Target, a DUF1311 domain-containing protein from Enterobacter: MKVIYQKIYTIIESRNVPDVAKNFELAQKSWLVSRENWCDVQGFMIGSPMYSVFRMDMNISRVDDLNDLLDQIQN

Starting antibody Fv: VH: EVQLVESGGGLVQPGGSLRLSCAASGFTISDGPMHWVRKAPGKGLEWVARIDIGKGRTRYADSVKGRFTISADTSKNTAYLQMNSLRAEDTAVYYCSRLDFGPYGPKFYWGQGTLVTVSS VL: DIQMTQSPSSLSASVGDRVTITCRASQDVDDALAWYQEKPGKAPKLLIYSADFLESGVPSRFSGSRSGTDFTLTISSLQPEDFATYYCQQLLGRHDTFGQGTKVEIK

The site is mostly helical. A hydrophobic stretch around target M56, I60 and V63 lies between target D57 and an acidic run of D64, D65, D68 and D71. HC and LC mark the antibody's heavy and light chains, each numbered sequentially, and unprefixed residues belong to the target. All structures and binding outcomes here are computed, not measured.

## Trial 1: HC R59Y and HC F101L

HC R59, in CDR-H2, forms salt bridges with D64 and D68, while HC F101, in CDR-H3, packs against M56 and I60. The pair is predicted to diminish binding sharply, and the complex cannot be modelled reliably. Losing a positive charge or an aromatic ring could each be responsible.

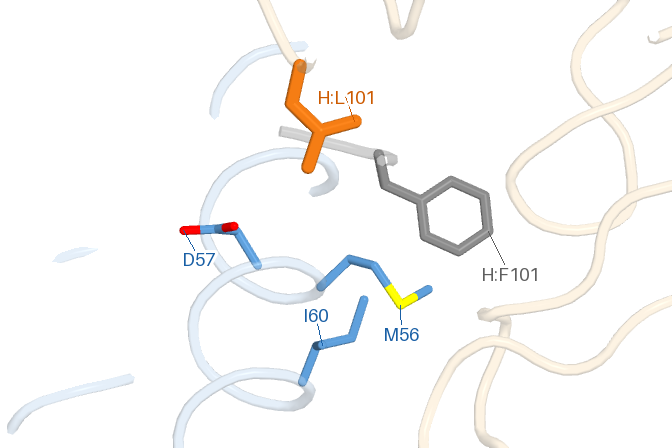
HC F101L laid onto the earlier pose near M56, D57 and I60, with the old side chain gray, the new orange and target residues blue. Here and below, any dashes link polar atoms that lie close in one sampled model; only those that persist from model to model count as bonds in the text.

## Trial 2: LC A32P

LC A32, in CDR-L1, rests against M56 and I60. With proline there, the design ranks far lower and has no dependable pose. Proline restricts the backbone and removes its amide hydrogen, which may distort a loop lying directly on the target.

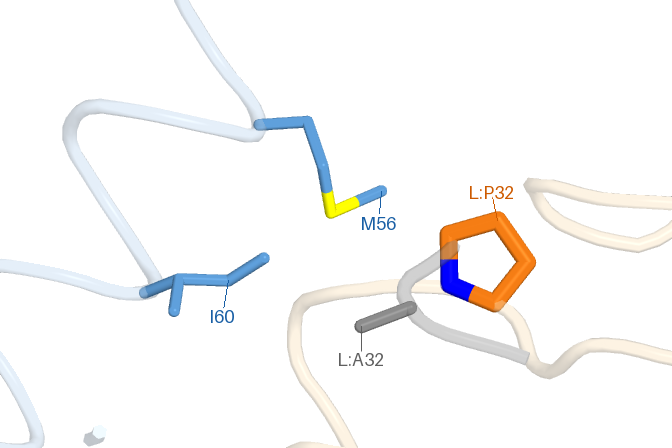
LC A32P laid onto the earlier pose beside M56 and I60.

## Trial 3: HC G32R

HC G32, in CDR-H1, has no steady contact with the target. The substitution is predicted to boost binding and joins the running best.

The arginine forms a salt bridge with D57, and HC D100 no longer sits close to that like charge. HC F101 shifts from I60 toward V53 and D57, and LC D31 pairs with R55. Exchanging repulsion for attraction at D57 is the likely benefit.

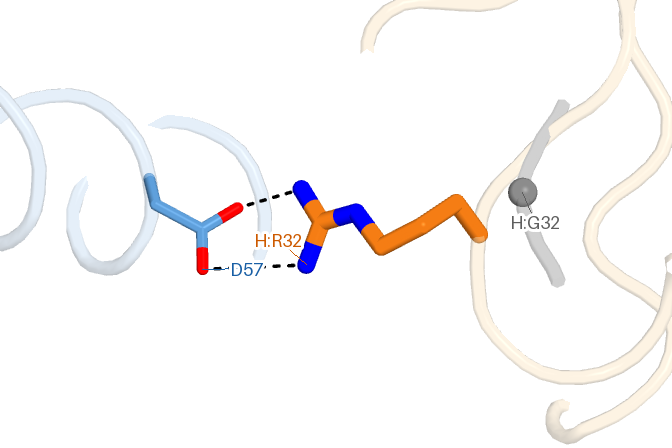
HC G32R with D57.

## Trial 4: HC P106V and LC Y49W

HC P106, in CDR-H3, and the framework residue LC Y49 both pack against V53. Together the substitutions are expected to enhance affinity, and both are carried forward.

The valine only grazes V53 and M56, whereas the tryptophan spreads across P49, S52 and V53. Its broader ring plausibly covers more surface, though replacing the proline may also help the loop settle.

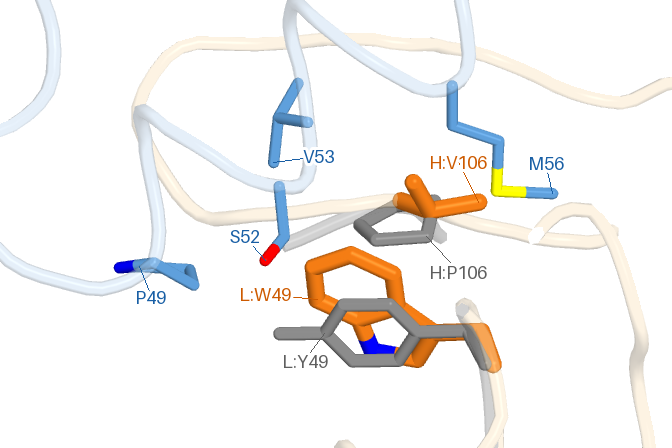
LC Y49W and HC P106V with P49, S52, V53 and M56.

## Trial 5: LC A32V and LC W49Y

LC A32 now only brushes M56 and I60, while LC W49 covers P49, S52 and V53. The variant ranks about level with the running best and is not kept.

Valine fills in against M56, N59 and I60, but tyrosine retains only V53, and LC L92 loses I60. Packing gained in one place may offset packing lost elsewhere.

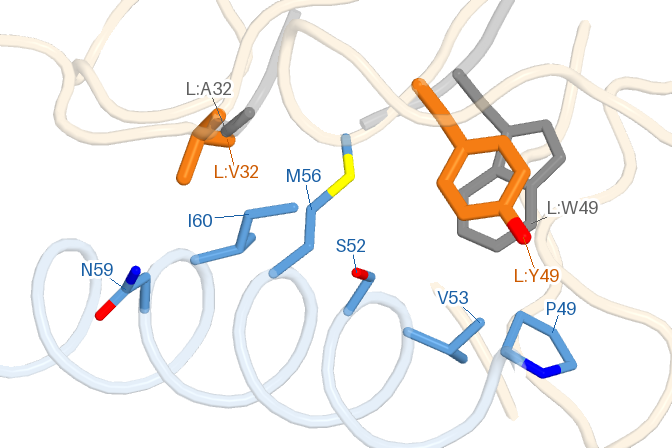
LC W49Y and LC A32V with P49, S52, V53, M56, N59 and I60.

## Trial 6: LC D30E and LC A32V

LC D30, in CDR-L1, pairs with R55 and hydrogen-bonds to N59, and LC A32 lightly touches M56 and I60. Predicted binding is essentially unchanged, so the running best stands.

The longer glutamate reaches both R35 and R55 but gives up the hydrogen bond. Valine packs on M56 and I60 as LC L92 leaves I60, and HC D52 comes near the like-charged D64. These shifts may roughly cancel.

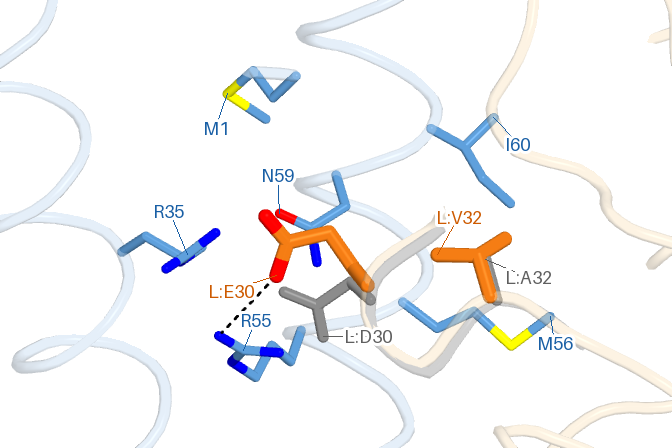
LC D30E and LC A32V with M1, R35, R55, M56, N59 and I60.

## Trial 7: HC G102L and LC S50V

HC G102 skims M50 and V53, and LC S50, in CDR-L2, skims S52 and M56. Enlarging both is expected to reduce affinity greatly.

Neither new side chain gains real packing, and LC W49 loses S52. The contacts hardly explain so large a drop; CDR-H3 may need glycine's backbone freedom.

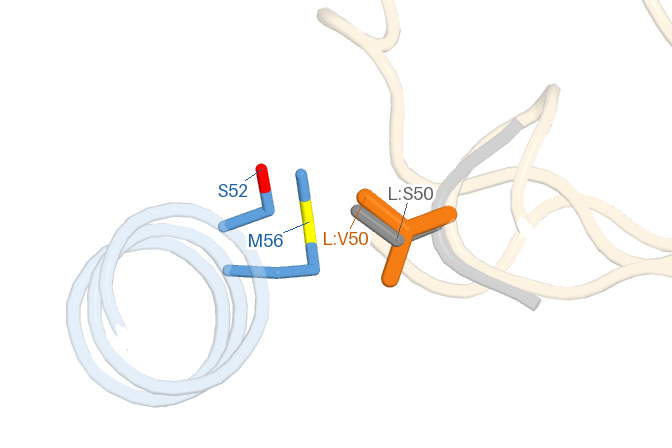
LC S50V with S52 and M56.

## Trial 8: HC F101Y and LC L91R

HC F101 lies on V53, M56 and D57, and LC L91, in CDR-L3, packs against M56. This variant ranks lower than the running best.

Tyrosine hydrogen-bonds to D57 and picks up M50 and F54, but it leaves M56, and the HC R32 salt bridge disappears. The new arginine merely grazes I60. The hydroxyl may compete for D57, while a charge probably suits the hydrophobic patch poorly.

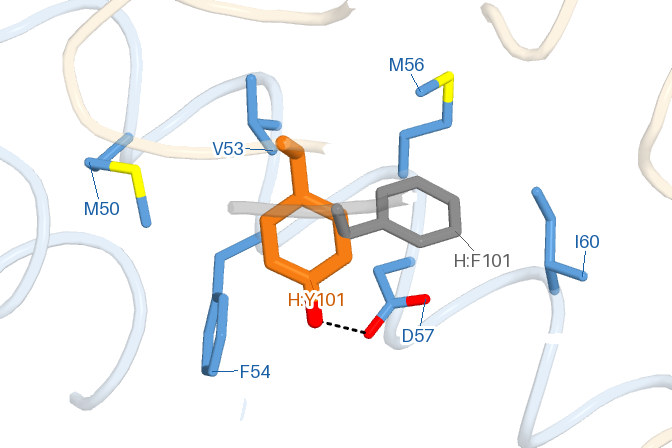
HC F101Y with M50, V53, F54, M56, D57 and I60.

## Trial 9: HC F101S and LC L92I

HC F101 covers V53, M56 and D57, while LC L92 packs against N59, I60 and V63. The substitutions are predicted to diminish binding severely.

Serine hydrogen-bonds to D57 but surrenders the ring's packing, and isoleucine loses I60. A polar contact seems a poor exchange for this hydrophobic coverage, although the two effects cannot be separated.

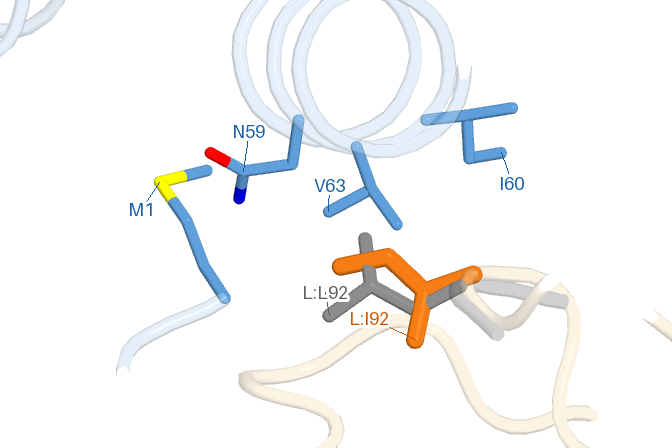
LC L92I with M1, N59, I60 and V63.

## Trial 10: HC R57Y and LC D30T

HC R57 forms salt bridges with D64, D65 and D68, and LC D30 engages R55 and N59. The design ranks far lower, with no trustworthy placement on the target. Both substitutions neutralize a charge that faces its opposite, probably weakening anchors on both sides of the site.

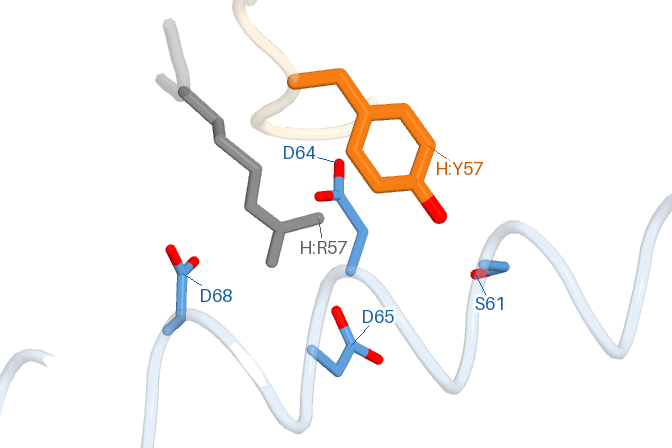
HC R57Y laid onto the earlier pose near S61, D64, D65 and D68.

## Trial 11: HC R50K and LC R94I

HC R50 pairs with D64. LC R94, in CDR-L3, pairs with D71 and both packs against and hydrogen-bonds to N67. The change is expected to reduce affinity.

Lysine preserves the D64 salt bridge, whereas isoleucine keeps only the packing on N67. The lost polar contacts of LC R94 are the likelier cost, though lysine may also be an imperfect stand-in.

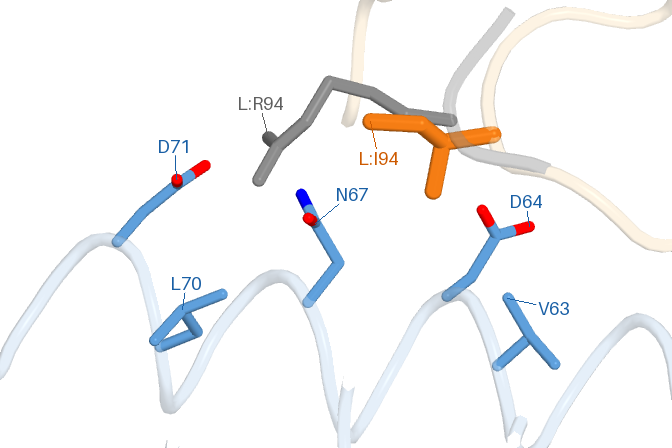
LC R94I with V63, D64, N67, L70 and D71.

## Trial 12: HC F108A and LC A32V

HC F108, in CDR-H3, makes no lasting target contact, and LC A32 sits loosely against M56 and I60. The pair is predicted to boost binding, and both substitutions enter the running best.

Valine packs on M56, N59 and I60 as LC L92 releases I60, while HC A108 stays off the target. HC R57 adds packing on D65, and HC D52 approaches D64. Because the valine brought no net gain with other partners in trials 5 and 6, an indirect effect of HC F108A on the loop is possible, but neither substitution is tested alone.

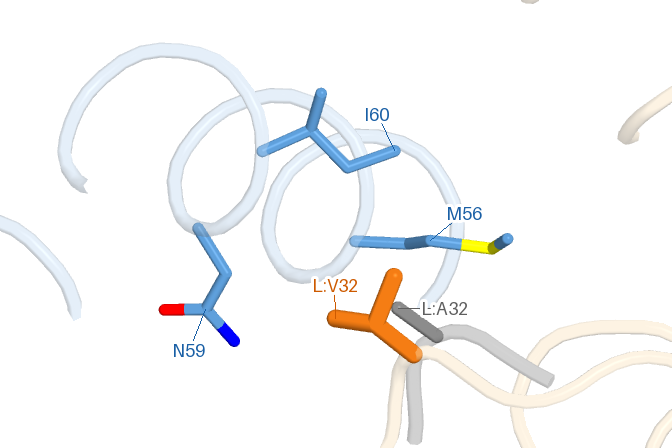
LC A32V with M56, N59 and I60.

## Trial 13: LC D30H and LC L91I

LC D30 now forms salt bridges with R35 and R55, and LC L91 lightly touches M56 and I60. The variant ranks lower.

Histidine packs on M1 and leaves both arginines, while isoleucine and HC F101 gain packing on I60. The added packing apparently fails to repay the lost charge pairing.

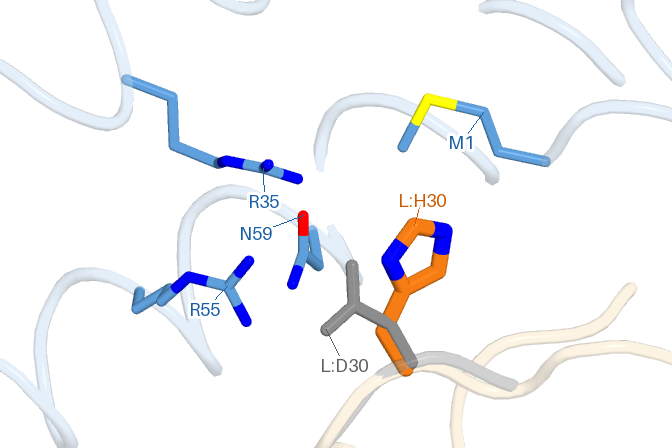
LC D30H with M1, R35, R55 and N59.

## Trial 14: LC D28F and LC D30G

LC D28 grazes M1, and LC D30 pairs with R35 and R55. Replacing both aspartates is expected to reduce affinity.

Phenylalanine still only grazes M1, glycine holds no steady contact, and LC D31 also loses its salt bridge to R55. This again suggests that CDR-L1 needs negative charge opposite the target's arginines.

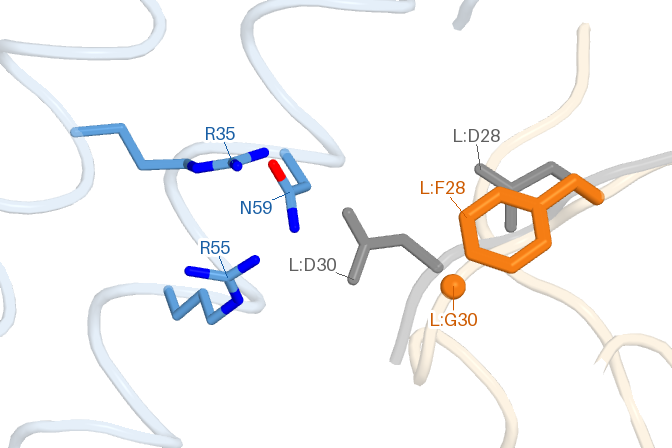
LC D30G and LC D28F with R35, R55 and N59.

## Trial 15: HC G102W and LC G93Q

HC G102 lies at the fringe of M50 and V53, and LC G93 just reaches N67. The substitutions are predicted to diminish binding.

Tryptophan gains no firm contact, glutamine only brushes M1 and V63, and LC D30 loses R35. As in trial 7, replacing glycine may disturb a loop without adding useful packing.

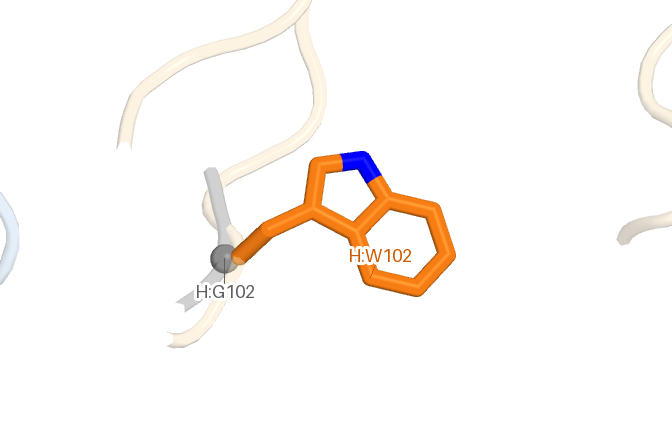
HC G102W, with no target residue close enough to be drawn.

## Trial 16: HC R50G and LC R94K

HC R50 pairs with D64, while LC R94 holds N67 and D71. This design ranks far lower and yields no reliable pose. Glycine removes a charge that lysine preserved in trial 11 and may leave a cavity, while lysine at LC 94 may not reproduce arginine's reach and hydrogen bonding.

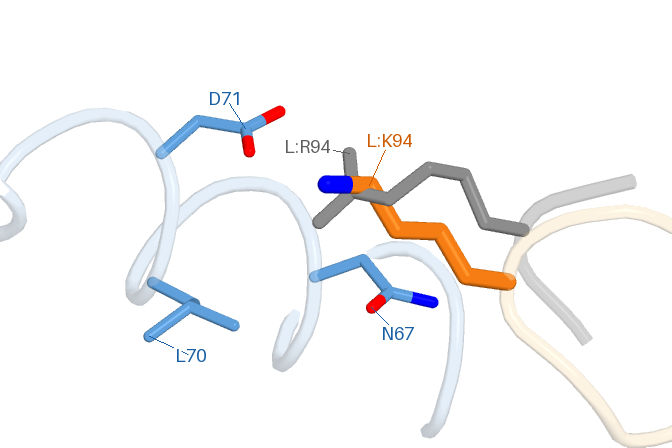
LC R94K laid onto the earlier pose near N67, L70 and D71.

## What this target wants from a binder

The overall best comes from trial 12 and carries HC G32R, HC P106V, HC F108A, LC A32V and LC Y49W. It ranks far higher than the start, with a confidently modelled interface.

Its sequence: VH: EVQLVESGGGLVQPGGSLRLSCAASGFTISDRPMHWVRKAPGKGLEWVARIDIGKGRTRYADSVKGRFTISADTSKNTAYLQMNSLRAEDTAVYYCSRLDFGPYGVKAYWGQGTLVTVSS VL: DIQMTQSPSSLSASVGDRVTITCRASQDVDDVLAWYQEKPGKAPKLLIWSADFLESGVPSRFSGSRSGTDFTLTISSLQPEDFATYYCQQLLGRHDTFGQGTKVEIK

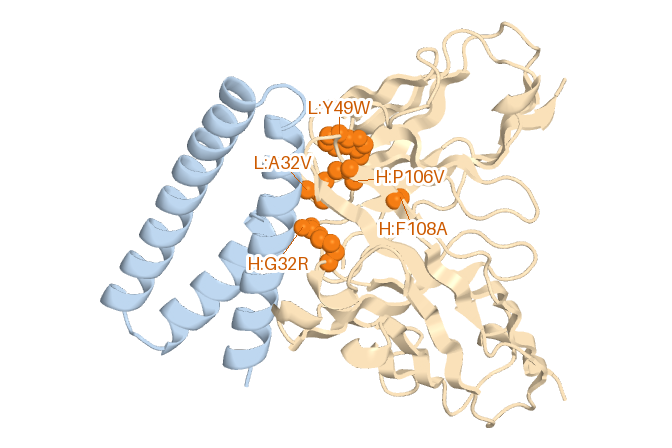
The whole final complex, with the target pale blue, the binder pale orange and side chains that differ from the start as orange spheres.

The predictions favor matched charges around a hydrophobic center. Arginines at HC 50, 57 and 59 meet D64, with HC R57 also reaching D65 and D68, and LC R94 holds N67 and D71. HC R32 pairs with D57, the only gain traced to a single substitution. Opposite R35 and R55, CDR-L1 needs acidic side chains: aspartate at LC 31, and aspartate or perhaps glutamate at LC 30.

In the center, the favored side chains are phenylalanine at HC 101 over V53 and M56, tryptophan at LC 49 over P49, S52 and V53, a compact valine at LC 32 against M56 and I60, and leucine at LC 92 against N59 and V63.

The predictions disfavor proline at LC 32. With less certainty, since these changes came in pairs, they also disfavor neutralizing the paired charges, shrinking HC F101 or adding a hydroxyl to it, placing a charge at LC 91, and replacing HC G102 with a bulky residue.